The target is a nuclease domain-containing protein from Gammaproteobacteria.

Target sequence: MMTARSKKITDSANGQDCTLRLPGICNHDPQTVVFAHIGRRRGIGIKCADYFGVYACDACHSEIDRRTRIMDTEHLEAEKLRALEETQERLFEAGLIQIG

Starting minibinder sequence: NQRRKFVRRMFKDQLEEFKELLKNGDKAGIIWASILIFLALRQEKTKSPERLEEIYRQMKEAIKNDDLEGLLKIIEEQ

Predicted starting complex, target first:
């Protein structure tokens, strides 16, 4: 079941630049950008899942879901981690991460 | 203050996940949890770049040596 607090974070991706920006894959089209969750879906991690994501254009989104397989896995994992940190910083700056 | 609260919550949650994965022998999950823990430490913005690099180096060495107990000790000191 989706949680109500994830909607603000999910909607934050609309119109934003893709944070993945995978070389040779990213189409740089903010109109296709969604918030794509990254990470494991387990117990305590589920509570933090709303913050574990990237802004992904449709081409980069397909790549991280391995629907296309252009980039090797090691390189893709490094890009996902960079984008994750970058996206979390944008969420902090927008005031969308609140604890307590 | 909200950043610090988020970082400490994320750190605690991922550390508990790490310990659970250790019981299950899920090495790939352990590495992922440790990476998220490192990102939490960096996002706190209270440690110098030099200190963060040393922590990262120690974590990478522990993973390379398959020293998951050592990795846990490194994390618990933070």
């Amino acid at each position: 079941m989706m949680t109500a607090r994830s909607k603000k974070i999910t909607d934050s991706a609309n119109g934003q630049d893709c944070t993945l920006r995978l070389p040779g894959i990213c189409n740089h089209d903010p109109q296709t950008v969604v918030f794509a969750h990254i990470g494991r879906r387990r117990g305590i991690g589920i509570k933090c899942a709303d913050y574990f994501g990237v802004y992904a254009c449709d081409a980069c989104h397909s790549e991280i879901d391995r629907r296309t397989r252009i980039m090797d896995t090691e390189h893709l994992e490094a890009e996902k981690l960079r984008a994750l940190e970058e996206t979390q910083e944008r969420l902090f700056e927008a005031g969308l991460i609140q604890i307590g | 203050n909200q950043r610090r609260k988020f970082v400490r919550r994320m750190f605690k949650d991922q550390l508990e996940e790490f310990k659970e994965l250790l019981k299950n022998g899920d090495k790939a999950g352990i590495i992922w949890a440790s990476i998220l823990i490192f990102l939490a430490l960096r996002q706190e913005k209270t440690k110098s770049p030099e200190r963060l690099e040393e922590i990262y180096r120690q974590m990478k060495e522990a993973i390379k040596n398959d020293d998951l107990e050592g990795l846990l000790k490194i994390i618990e000191e933070q």

All structures and binding effects here are computed rather than measured, and may be mistaken.

In the starting binder, the first baseline, Lys5 rests against target Ile99 and Gln43 hydrogen-bonds to target Gln88. Is there any binding benefit from p.Lys5Glu with p.Gln43Ile?

Result: None; the pair is a predicted liability. The mutant cannot be placed reliably on the target. Isoleucine cannot make glutamine's hydrogen bond, but either mutation could be responsible.

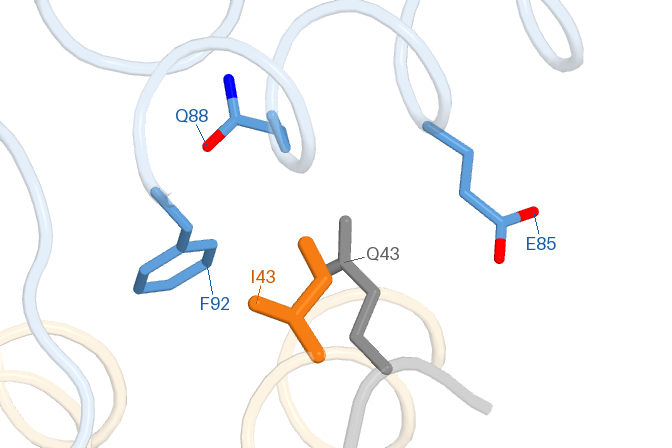
Binder p.Gln43Ile (old side chain gray, new orange) is shown with target Glu85, Gln88 and Phe92 (blue). Dashes in these pictures mark polar contacts in a single prediction; a bond that most other predictions lack is treated as absent in the text.

Binder Val7 has no steady partner, and Asp13 touches target Cys48. Suppose someone swaps in p.Val7Tyr and p.Asp13Glu. Would that upgrade binding?

Result: Yes, a large predicted upgrade, and the new baseline. Tyr7 lies against target Phe92 and hydrogen-bonds to Gln88, while Glu13 bonds to the target's Cys48 backbone. Both longer side chains probably span gaps, though their contributions are not separated.

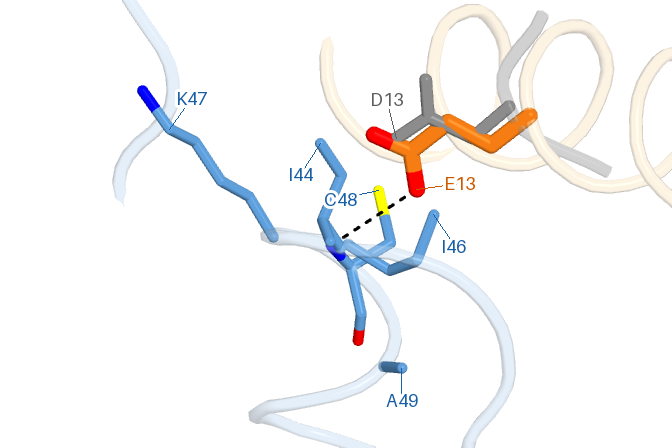
Binder p.Asp13Glu is shown with target Ile46, Lys47 and Cys48.

Binder Gln2 hydrogen-bonds to the target's Ile99 backbone, Arg3 forms a salt bridge with target Glu89, and Arg9 touches target Cys48 and Ile99. Do p.Gln2Phe, p.Arg3Lys and p.Arg9Leu render the binder less effective?

Result: Yes, it is predicted to be far less effective, with no dependable binding arrangement. Phenylalanine's inability to replace the Gln2 hydrogen bond may contribute.

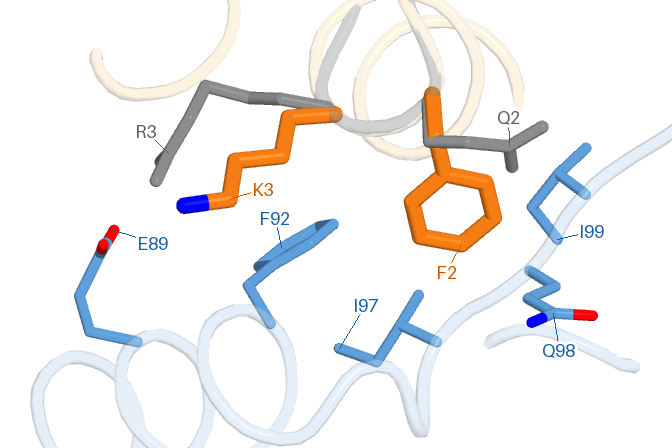
Binder p.Gln2Phe and p.Arg3Lys are overlaid on the baseline pose beside target Glu89, Phe92 and Ile99.

Binder Arg9 and Met10 both touch target Cys48, Met10 also meets target Phe52, and Glu17 pairs with target Arg42. Does binding benefit from p.Arg9Met, p.Met10Phe and p.Glu17Lys?

Result: No, they are a major predicted liability. The binder's placement is uncertain, but a positive Lys17 plausibly repels the target's arginine-rich loop.

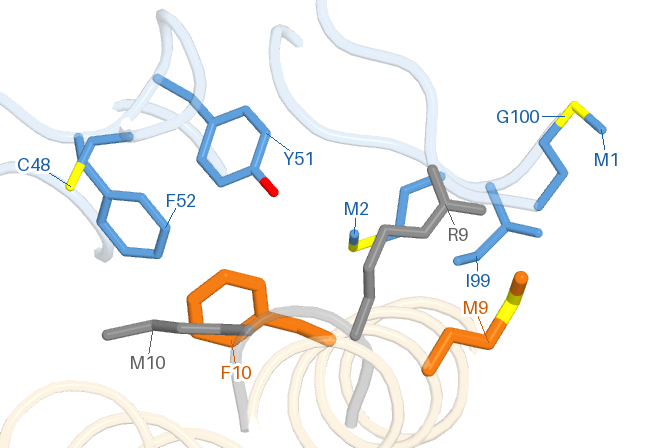
Binder p.Arg9Met and p.Met10Phe appear with target Cys48, Tyr51 and Phe52.

Binder Asn1 makes no lasting contact, while Gln2 touches target Gln98 and bonds to the Ile99 backbone. Would swapping in p.Asn1Gln and p.Gln2Ser be an upgrade?

Result: No, a steep predicted downgrade, with no trustworthy model of the complex. Serine may be too short to reach the target backbone.

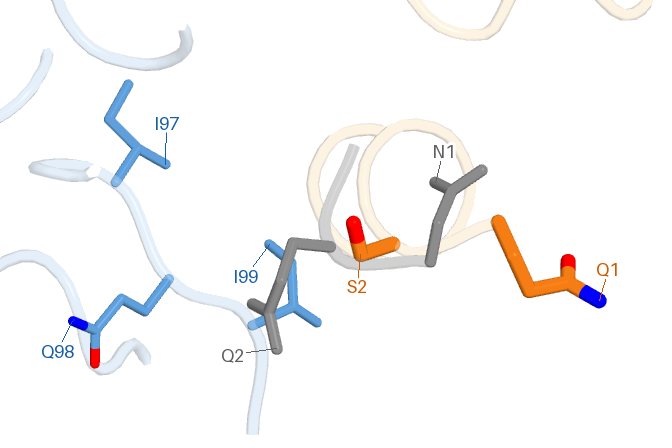
Binder p.Asn1Gln and p.Gln2Ser appear with target Ile97, Gln98 and Ile99.

Binder Phe6 nestles among target Cys48, Tyr51, Phe92, Ile97 and Ile99, near the backbone bond made by binder Gln2. Do p.Gln2Ser and p.Phe6Ile make binding less effective?

Result: Yes, much less, as modelled. Ser2 only grazes target Ile99, and Ile6 misses target Cys48 and Tyr51. Isoleucine probably underfills this hydrophobic pocket, although Ser2, shared with the previous mutant, could account for the loss.

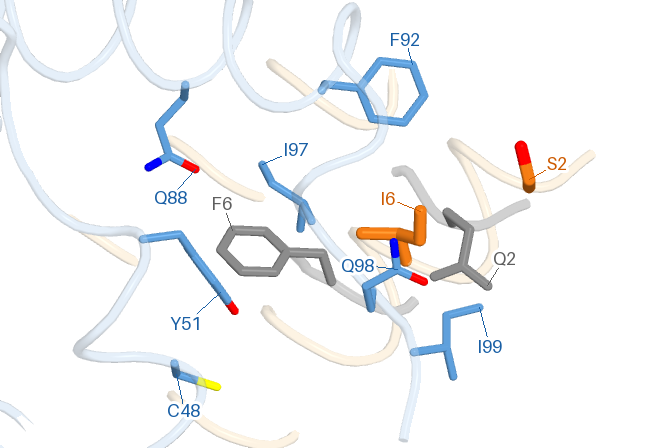
Binder p.Phe6Ile and p.Gln2Ser are drawn with target Tyr51, Phe92 and Ile99.

Binder Lys5 leans on target Ile99, and Leu21 brushes target Arg40 and Arg42. Is anything gained from p.Lys5Leu and p.Leu21Tyr?

Result: Nothing; predicted binding falls sharply. Leu5 still meets target Ile99, and Tyr21 skims target Arg40. Binder Phe6, Arg9 and Met10 all lose target Cys48, suggesting a shifted helix, though the local contacts do not explain why.

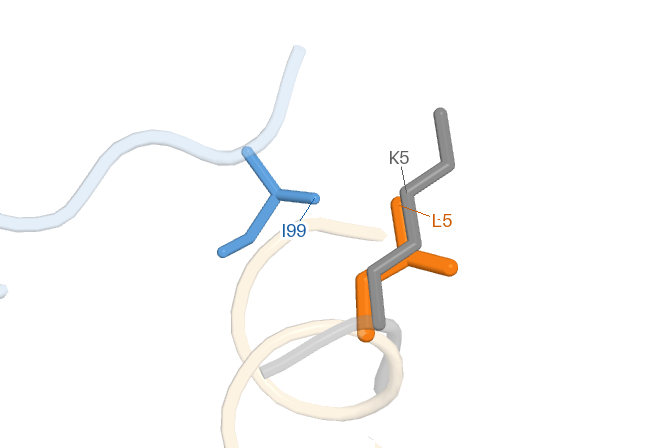
Binder p.Lys5Leu is drawn with target Ile99.

Binder Arg9 contacts target Cys48 and Ile99, Ile35 rests on target Leu81, and Leu36 grazes target Phe52 and Leu84. Suppose p.Arg9Glu, p.Ile35Arg and p.Leu36Val go in. Is that an upgrade?

Result: Yes, a large computed upgrade, which becomes the baseline. Glu9 meets target Lys47 and Cys48, Val36 settles against target Phe52, and Arg35 hardly reaches target Leu81. Binder Glu13 adds a bond to the target's Lys47 backbone. An acid probably suits that lysine's surroundings better than arginine does, but no mutation is isolated.

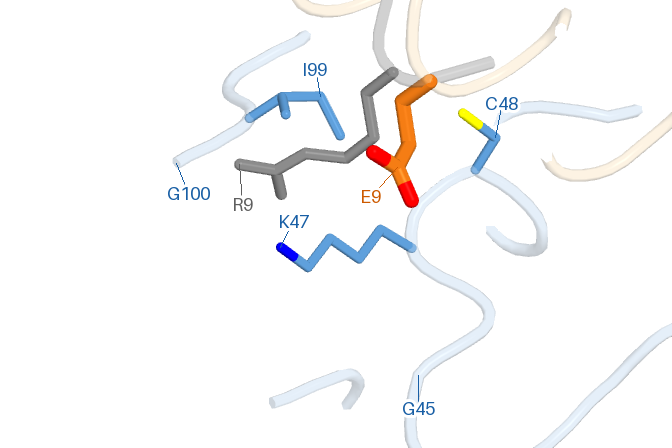
Binder p.Arg9Glu is shown with target Lys47, Cys48 and Ile99.

Binder Glu13 now bonds to the target backbone at Lys47 and Cys48, and Val36 touches target Phe52. Do p.Glu13Asp and p.Val36Asn leave the binder less effective?

Result: Yes, less effective in the prediction. Asn36 keeps target Phe52, but Asp13 touches only target Ile46. Aspartate, one carbon shorter, apparently cannot reach the backbone despite having the same charge.

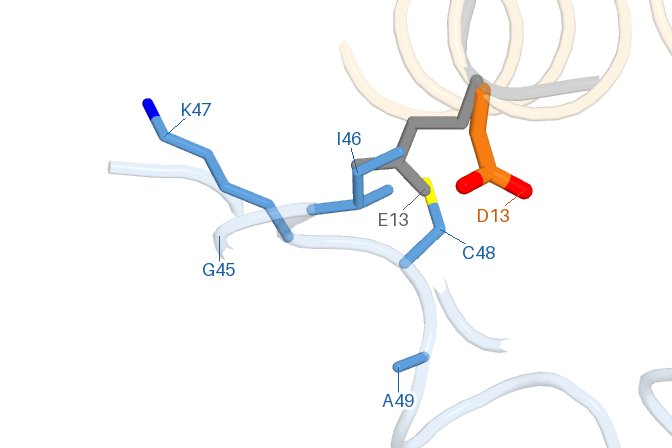
Binder p.Glu13Asp is shown with target Ile46, Lys47 and Cys48.

Binder Leu21 lightly touches target Arg40, and binder Arg42 forms a salt bridge with target Glu85. Any binding benefit from p.Leu21Asp and p.Arg42Lys?

Result: Yes, a predicted benefit, and both join the baseline. Asp21 gains a salt bridge to target Arg40, while Lys42 preserves the one to target Glu85. The added charge pair is the likelier cause.

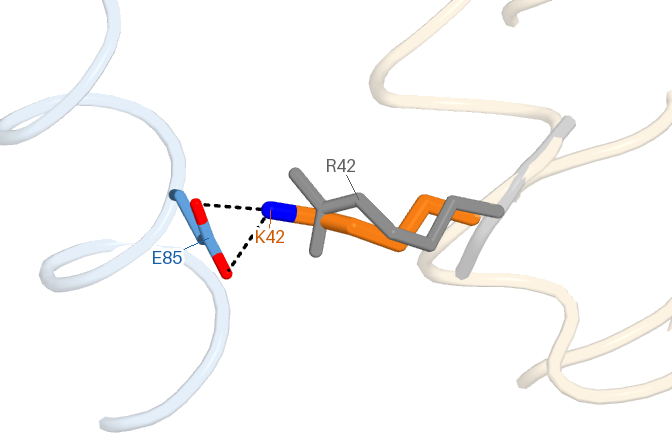
Binder p.Arg42Lys appears with target Glu85.

Binder Gln2 bonds to the target's Ile99 backbone, Gln14 touches target Phe52, and Gly29 grazes target Arg40. Would introducing p.Gln2Trp, p.Gln14Met and p.Gly29Asp upgrade binding?

Result: No, a large downgrade is expected. Trp2 touches target Ile99 without the hydrogen bond, while Met14 and Asp29 keep their predecessors' contacts. The missing bond is a suspect, since every mutant replacing Gln2 fares much worse.

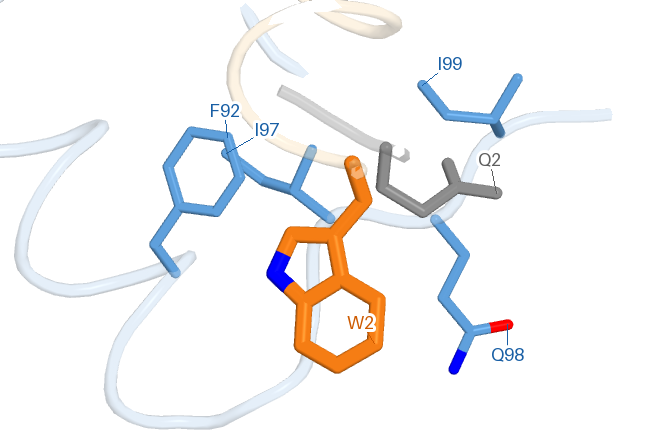
Binder p.Gln2Trp appears with target Gln98 and Ile99.

On the binder's second helix, Val36 meets target Phe52, and Leu39 lies against target Leu81, Leu84 and Glu85. Do p.Val36Phe and p.Leu39His render it less effective?

Result: Yes, far less, by prediction. Yet Phe36 reaches target Ile38, Gly39, Phe52, Leu81 and Leu84, and His39 hydrogen-bonds to target Gln88 while losing Leu81. Crowding by phenylalanine, or burial of polar histidine, may outweigh the added contacts.

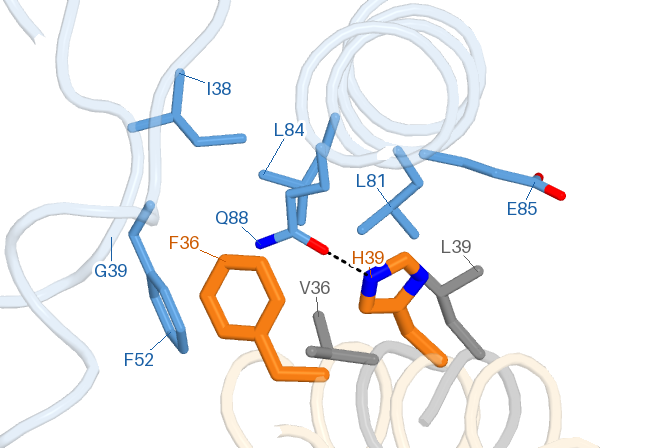
Binder p.Val36Phe and p.Leu39His are drawn with target Phe52, Leu81, Leu84 and Gln88.

Binder Lys5 touches target Ile99, and Gln14 touches target Phe52. Is there a benefit from p.Lys5Arg and p.Gln14Glu?

Result: No predicted benefit and no harm, so the baseline stays. Arg5 keeps target Ile99, probably because it too has a long aliphatic stem. Glu14 only brushes target Phe52, suggesting that this contact is dispensable.

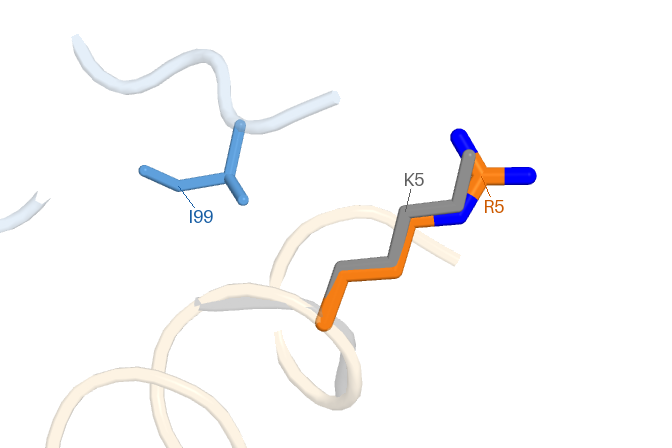
Binder p.Lys5Arg is drawn with target Ile99.

Binder Glu13 holds the target backbone at Lys47 and Cys48, and Asp26 pairs with target Arg40. Suppose someone substitutes p.Glu13Ala and p.Asp26Glu. An upgrade?

Result: No, a modelled downgrade. Glu26 retains the salt bridge, but Ala13 has no stable contact, so the lost backbone bonds probably explain the decline.

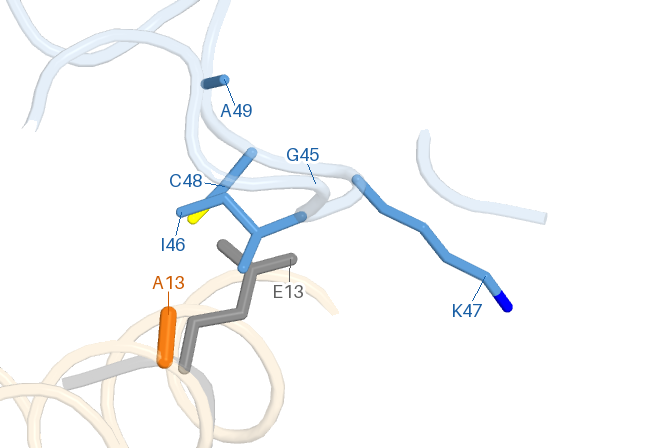
Binder p.Glu13Ala is shown with target Ile46, Lys47 and Cys48.

Binder Tyr7 engages target Gln88 and Phe92, Glu9 touches target Lys47 and Cys48, and Glu17 now pairs with target Arg40. Do p.Tyr7Glu, p.Glu9Phe and p.Glu17Arg weaken binding?

Result: Yes, predicted binding is far weaker. Glu7 loses steady contact, and Phe9 instead meets target Met2 and Tyr51. Arg17 bonds to the target's Arg40 backbone but sits near the positive charges of target Arg40 and Arg42. Repulsion and the missing tyrosine ring may both matter.

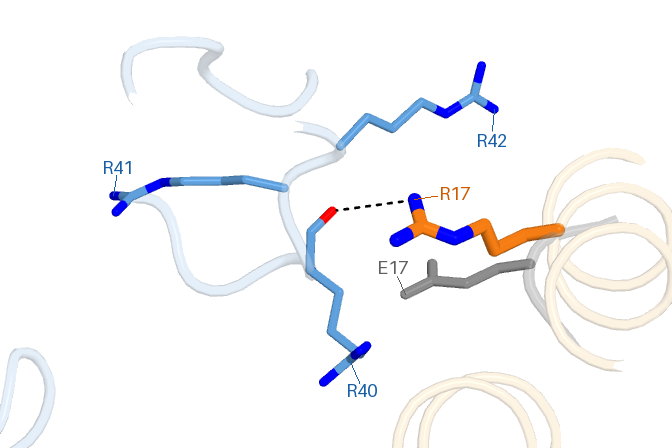
Binder p.Glu17Arg is shown with target Arg40, Arg41 and Arg42.

Binder Arg3 pairs with target Glu89, Glu16 skims target Arg41, and Glu17 pairs with target Arg40. Any benefit from p.Arg3Ile, p.Glu16Asp and p.Glu17Trp?

Result: None; they are a heavy computed liability. Ile3 keeps only a contact with target Phe92, Asp16 has no steady partner, and Trp17 lies against target Arg42. Both salt bridges vanish, as does binder Asp21's, and packing alone seems unable to compensate.

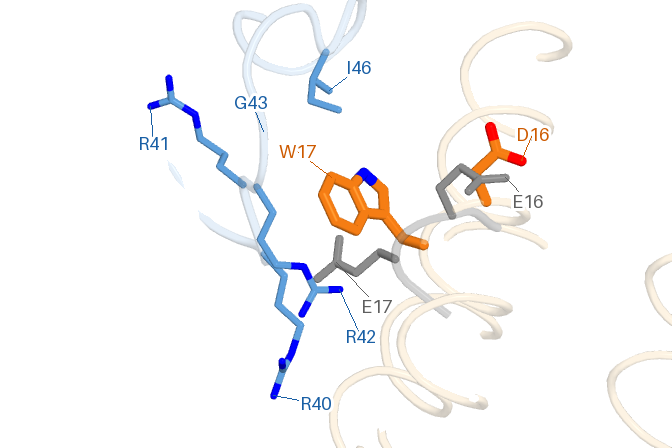
Binder p.Glu17Trp and p.Glu16Asp appear with target Arg40, Arg41 and Arg42.

Binder Asp21 and Asp26 both form salt bridges with target Arg40. Would swapping in p.Asp21Arg and p.Asp26Gln be an upgrade?

Result: No, a predicted downgrade. Arg21 puts a like charge near target Arg40, and Gln26 makes no lasting contact, consistent with this site preferring acids.

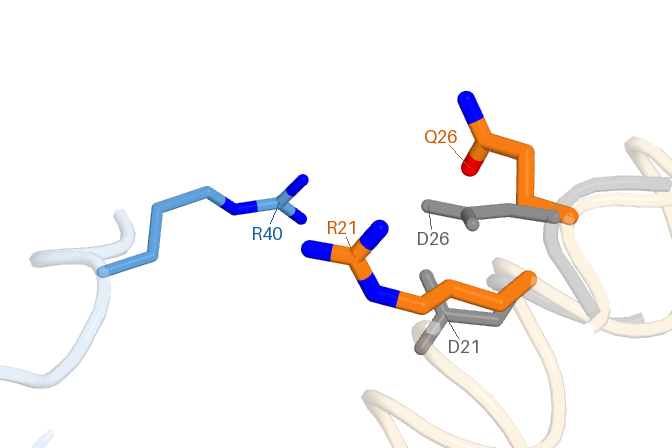
Binder p.Asp21Arg and p.Asp26Gln appear with target Arg40.

The best design overall carries p.Val7Tyr, p.Arg9Glu, p.Asp13Glu, p.Leu21Asp, p.Ile35Arg, p.Leu36Val and p.Arg42Lys. Its interface is confidently modelled, and its predicted binding is far better than the starting binder's.

Final sequence: NQRRKFYREMFKEQLEEFKEDLKNGDKAGIIWASRVIFLALKQEKTKSPERLEEIYRQMKEAIKNDDLEGLLKIIEEQ

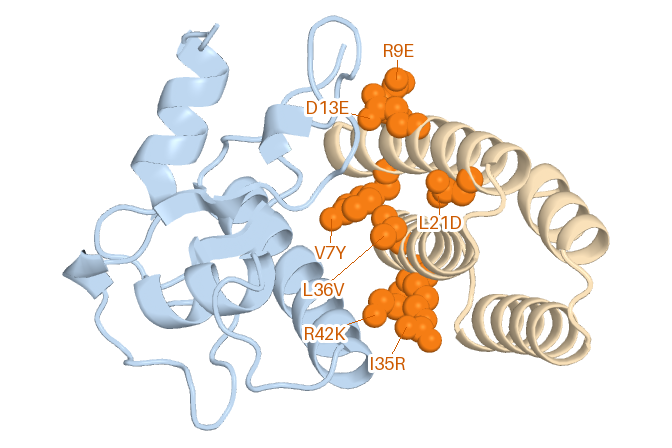
The final complex shows the target in pale blue and the binder in pale orange, with side chains that differ from the start as orange spheres.

The predictions favor aromatic Phe6 and Tyr7 on the binder's first helix, against the target patch around Phe92. They also favor polar side chains long enough to reach target backbone: Gln2 for target Ile99, and Glu13 for target Lys47 and Cys48. On the second helix, binder Trp32, Val36 and Leu39 cover target Ile38, Phe52, Leu81 and Leu84.

The preferred charges complement the target's, with acids at binder positions 17, 21 and 26 around target Arg40, Glu9 beside target Lys47, and bases at binder positions 3 and 42 facing target Glu89 and Glu85.

Because every mutant combines mutations, these preferences are inferences. The predictions argue against replacing binder Gln2, shortening Glu13, removing the rings at 6 and 7, combining a bulky residue at 36 with a polar one at 39, and pointing positive charge at the target's arginine-rich loop.